Researcher: The target is a Gfo/Idh/MocA family oxidoreductase from Paraglaciecola sp.

Target sequence: MSQTLNVALAAYGMSGQIFHAPLIAAHPHLKLACVVHRSGTSAKEHYPGVKVVRHYQQVLDDPDIHIVVVNTPNALHYPMARDALRAGKHVIVEKPFTTNITDGRDLIELAKHQSLMLTVFHNRRLQSGFKT

Starting antibody Fv: VH: EVQLVQSGAEVKKPGESLKISCQAFGYDFDDYSIEWIRQMPGQGLEWIGLIIPLIGFTNYNENFKGQATLSADKSSSTAYLQWSSLKASDTAMYFCARTEKDASGTGFLLYWGQGTMVTVSS VL: DVVMTQTPLSLPVTPGEPASISCTSGQSLVNDNGNNALHWYLQKPGQSPKLLIYKASNRASGVPDRFSGSGSGTDFTLKISRVEAEDVGVYFCSQSLTLSSTFGQGTKLEIK

Modeller: The structures are computed, so every effect on binding is a prediction rather than a measurement.

Researcher: Numbering sequentially along each chain, what does heavy-chain I52S/F57L/T106M do?

Modeller: The modelled interface deteriorates sharply, leaving no reliable binding position. In the starting CDR-H2, Ile52 rests against target His27 and His29, and Phe57 against target Leu5 and His90, while Thr106 in CDR-H3 only grazes target Gln3. Shrinking both hydrophobic side chains probably removes useful packing, though no single replacement can be blamed. The starting Fv remains the working design.

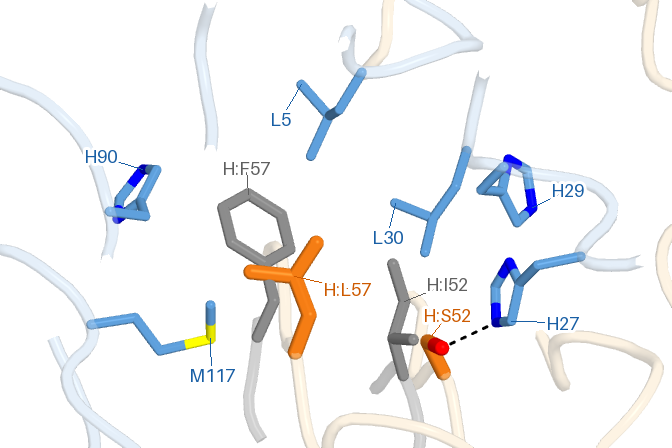
Heavy-chain F57L and I52S, with old side chains gray, new ones orange, and target residues including Leu5, His27, His29 and His90 blue. These views use one predicted model apiece and draw its polar contacts as dashes; the text counts only contacts that most of the models share.

Researcher: What about heavy-chain D31H/I52Q/E100R?

Modeller: This mutant is dropped, as the modelled interface deteriorates severely. The replacements remove Asp31, which forms a salt bridge from CDR-H1 to target Arg125, make position 52 polar, and reverse a CDR-H3 charge beside target Pro28. Any of these could hurt, and the new placement is too uncertain to interpret.

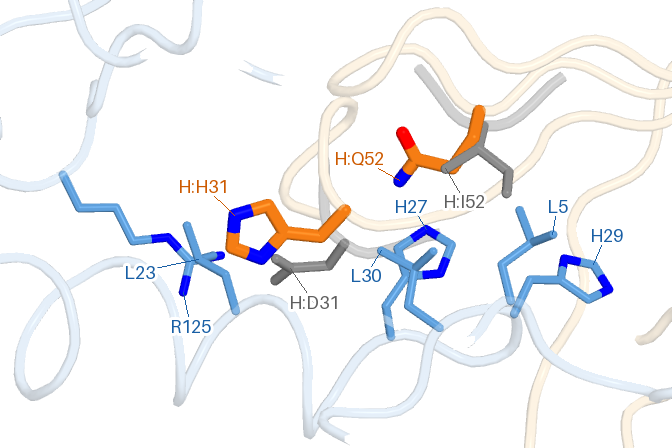
Heavy-chain I52Q and D31H laid onto the earlier design's pose, with target His27, His29 and Arg125.

Researcher: And heavy-chain D30T/K101P with light-chain S101T?

Modeller: The modelled interface deteriorates, so the working design stands. Heavy-chain position 30 stays near target His27 but loses a faint contact with target Arg124, and proline meets target Pro28 as lysine does. Light-chain position 101 has no lasting contact either way, while light-chain Thr98 loses its packing against target Met1. These changes do not identify a culprit.

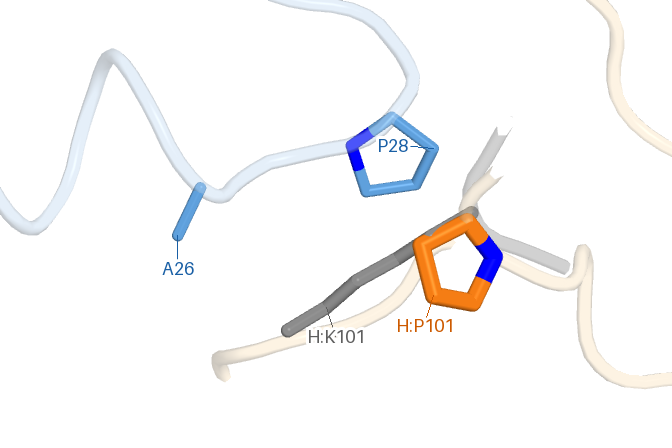
Heavy-chain K101P with target Ala26 and Pro28.

Researcher: How does heavy-chain G107I fare?

Modeller: The modelled interface improves, and this becomes the working design. Glycine at this CDR-H3 position makes no persistent contact, whereas isoleucine reaches target Gln3, Pro28 and His29. Heavy-chain Tyr32 also settles against that proline. The branched hydrophobic side chain probably fills space that glycine leaves empty.

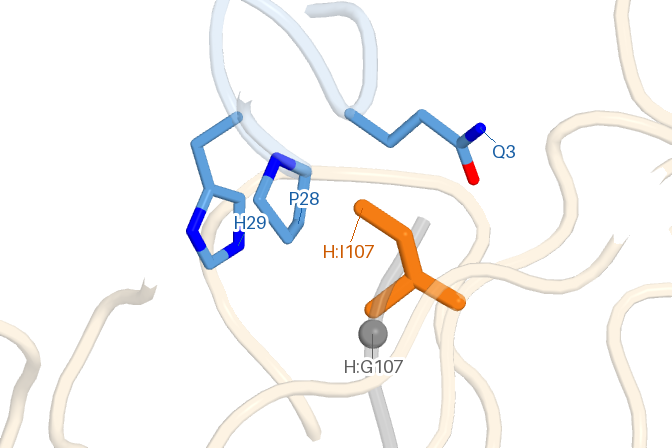
Heavy-chain G107I with target Gln3, Pro28 and His29.

Researcher: What happens with heavy-chain I52H?

Modeller: It makes the modelled interface deteriorate drastically and is discarded. Isoleucine fits against target His27 and His29, but with histidine no dependable arrangement emerges. This isolates position 52 as sensitive. A need for aliphatic bulk would also fit the mutants carrying serine and glutamine there.

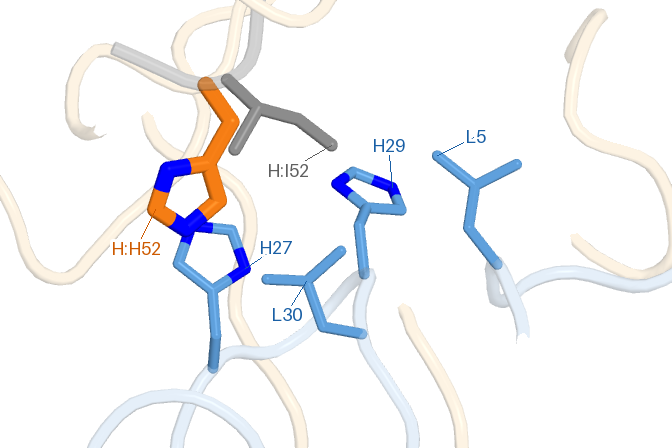
Heavy-chain I52H laid onto the earlier design's pose, with target Leu5, His27, His29 and Leu30.

Researcher: What about heavy-chain L54M with light-chain T98S/L99G?

Modeller: The modelled interface holds about level, and the working design stays. Methionine keeps leucine's contact with target Phe121. In CDR-L3, Leu99's packing against target Gln3, Leu5 and His29 disappears, along with its backbone bond to target Ser2. Instead, light-chain Ser98 and Gly99 hydrogen-bond to the backbone of target Met1, and light-chain Gly99 and Ser101 to target Gln3. Heavy-chain Glu35 gains contact with target His29, but heavy-chain Asp31 loses its salt bridge, and heavy-chain Gly105 and Ile107 release target Gln3. Gains and losses seem to cancel.

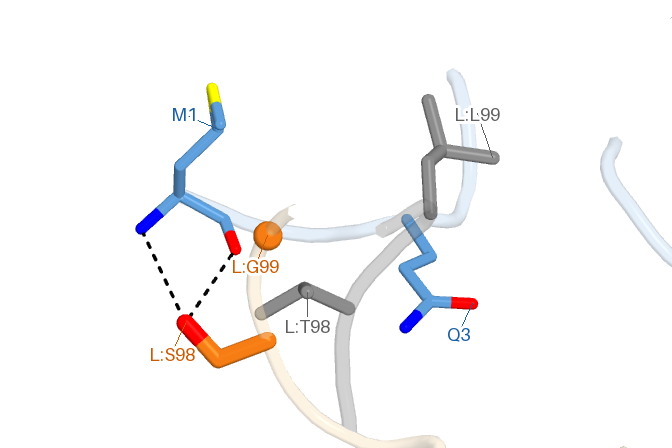
Light-chain L99G and T98S with target Met1 and Gln3, the old binder laid onto the new pose.

Researcher: And heavy-chain D31A?

Modeller: There is little net change in the modelled interface, so it is not adopted. Alanine gives up the salt bridge to target Arg125 and only brushes target His27 and Pro28. Heavy-chain Asp28 also loses its bridge to that arginine, while heavy-chain Leu54 gains contact with target Leu23. The charge pairs may contribute little, or the new packing may compensate.

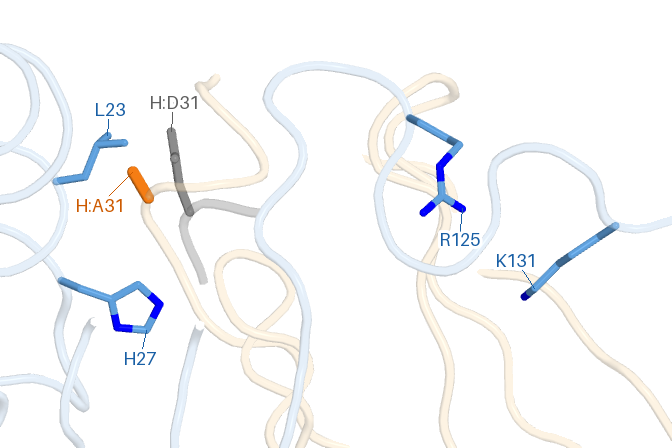
Heavy-chain D31A with target Leu23, His27 and Arg125.

Researcher: What does heavy-chain K101P do alone?

Modeller: Here the modelled interface improves, and proline joins Ile107 in the working design. Lysine's hydrogen bond to the backbone of target His27 goes, but packing against target Pro28 remains. Heavy-chain Leu54 gains target Leu23 and His27, and heavy-chain Ile55 gains target Leu30. Against that, heavy-chain Ser33 loses packing with target His29, and light-chain Leu99 its backbone bond to target Ser2. Proline may stiffen CDR-H3 in a shape that seats CDR-H2 better, although the earlier mutant containing it shows that any benefit depends on context.

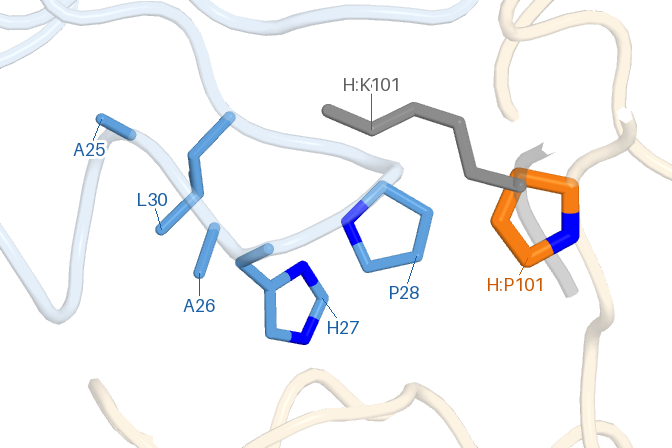
Heavy-chain K101P with target His27, Pro28 and Leu30.

Researcher: How about heavy-chain T99Q?

Modeller: The modelled interface deteriorates steeply, so threonine stays. This CDR-H3 residue lies against target His29, and with glutamine the antibody cannot be placed with confidence. The longer side chain may crowd the histidine.

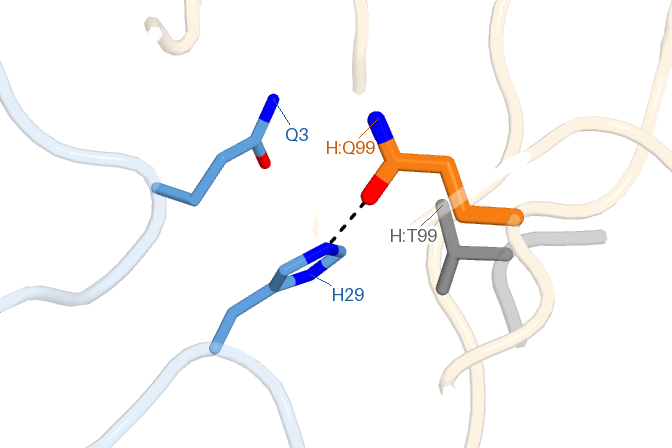
Heavy-chain T99Q with target Gln3 and His29.

Researcher: What does heavy-chain D31A do with the proline present?

Modeller: It leaves the modelled interface about as good as before and is not kept. The salt bridge to target Arg125 again gives way to glancing contacts with target His27 and Pro28. No packing is gained elsewhere this time, which suggests that this bridge is dispensable.

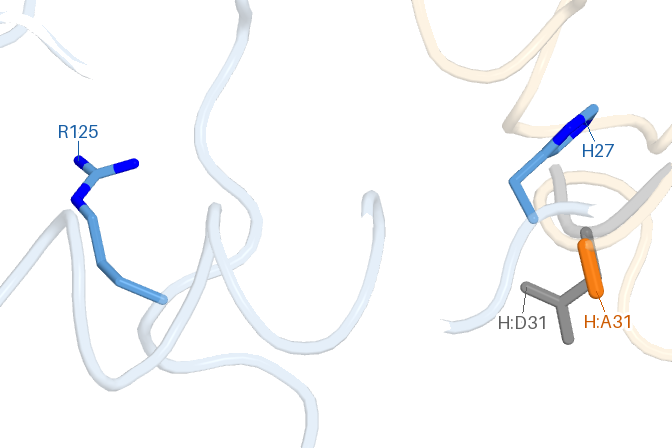
Heavy-chain D31A with target His27 and Arg125.

Researcher: And heavy-chain D30T/D31A with light-chain S101T?

Modeller: With these the modelled interface improves, and all three enter the working design. Both CDR-H1 aspartates give up salt bridges to target Arg125. Threonine skims target His27, alanine skims target His27 and Pro28, and light-chain position 101 still lacks a stable contact. The contacts do not explain the gain. Neutral side chains might shed water more cheaply, but D31A alone makes little difference, and the other two also appear in a mutant that fares worse, so credit belongs to the combination in this background.

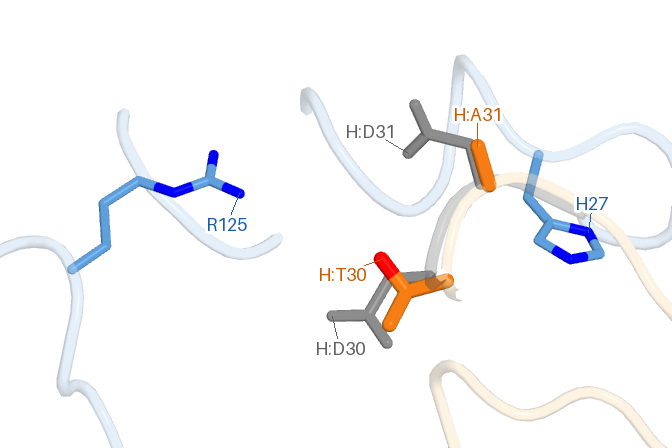
Heavy-chain D31A and D30T with target His27 and Arg125.

Researcher: What comes of heavy-chain Y32G/G56K with light-chain L97I?

Modeller: The modelled interface deteriorates, and none is retained. Heavy-chain position 32 trades tyrosine's packing against target Pro28 for a backbone hydrogen bond to target His27. The lysine only skirts target Met117 and Thr119, and light-chain position 97 keeps its backbone bond to target Gln3. Losing the aromatic ring is a plausible cause, but it is not isolated.

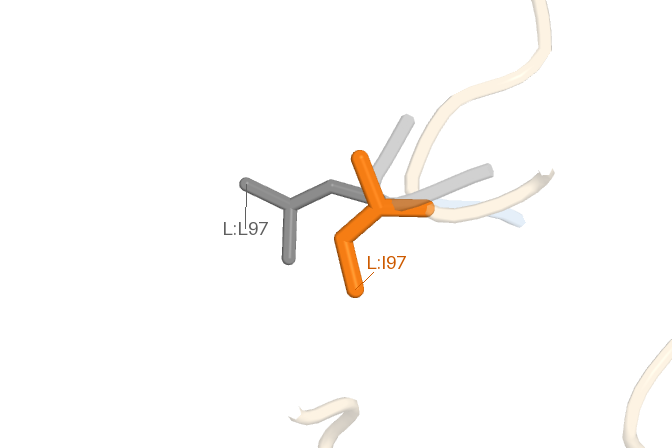
Light-chain L97I, with no target residue close enough to be drawn.

Researcher: What about heavy-chain E35A?

Modeller: The modelled interface deteriorates greatly, so glutamate stays. This CDR-H1 residue has only marginal contact with target His29, yet the alanine mutant finds no convincing position on the target. So faint a contact cannot explain that. Glutamate may support the surrounding loops or provide a favorable charge near the histidine.

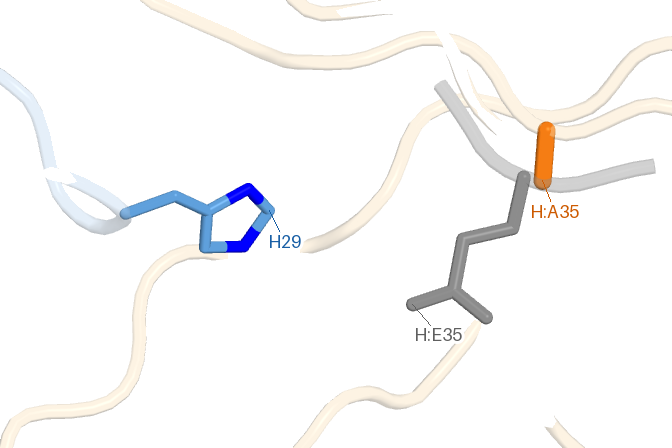
Heavy-chain E35A with target His29.

Researcher: And heavy-chain T99L?

Modeller: Leucine makes the modelled interface deteriorate badly and is rejected. It still meets target His29, but heavy-chain Leu50 loses that histidine and heavy-chain Tyr32 loses target Pro28. Since polar glutamine and nonpolar leucine both fare poorly, the likely problem is size, though loss of threonine's hydroxyl or branching could also matter.

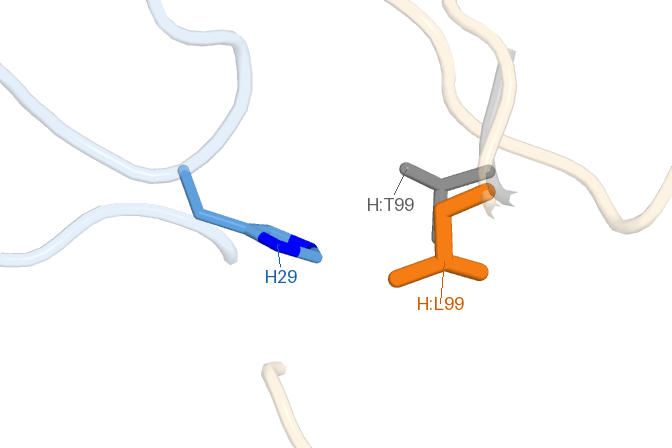
Heavy-chain T99L with target His29.

Researcher: Which design comes out best overall?

Modeller: The one carrying heavy-chain D30T/D31A/K101P/G107I and light-chain S101T. Its modelled interface improves greatly over the start and is predicted with confidence.

Final sequence: VH: EVQLVQSGAEVKKPGESLKISCQAFGYDFTAYSIEWIRQMPGQGLEWIGLIIPLIGFTNYNENFKGQATLSADKSSSTAYLQWSSLKASDTAMYFCARTEPDASGTIFLLYWGQGTMVTVSS VL: DVVMTQTPLSLPVTPGEPASISCTSGQSLVNDNGNNALHWYLQKPGQSPKLLIYKASNRASGVPDRFSGSGSGTDFTLKISRVEAEDVGVYFCSQSLTLSTTFGQGTKLEIK

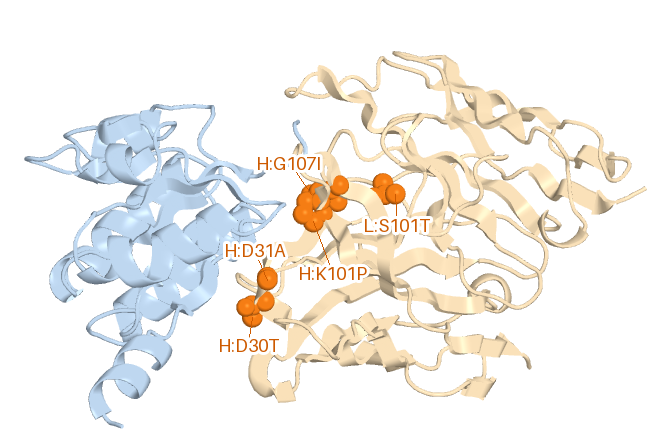
The whole final complex, with the target pale blue, the binder pale orange and side chains that differ from the start as orange spheres.

Researcher: What does this target want from a binder?

Modeller: The predictions favor close, largely nonpolar packing around target His27, Pro28 and His29. On the heavy chain, that means isoleucine at 52 and 107, compact threonine at 99, proline at 101 and probably an aromatic ring at 32, with Ser33 supplying a hydrogen bond and Glu35 retained. Hydrophobic heavy-chain Leu54, Ile55 and Phe57 extend the contact across target Leu5, Leu23, Leu30, His90, Ile92 and Met117. CDR-L3 holds the target's N-terminus, where hydrogen bonds appear able to substitute for packing.

Salt bridges to target Arg125 seem unnecessary, and small neutral residues at heavy-chain 30 and 31 suit the final combination. The predictions argue against polar replacements at heavy-chain 52, longer side chains at 99, and trimming Glu35 to alanine, however slight its direct contact looks.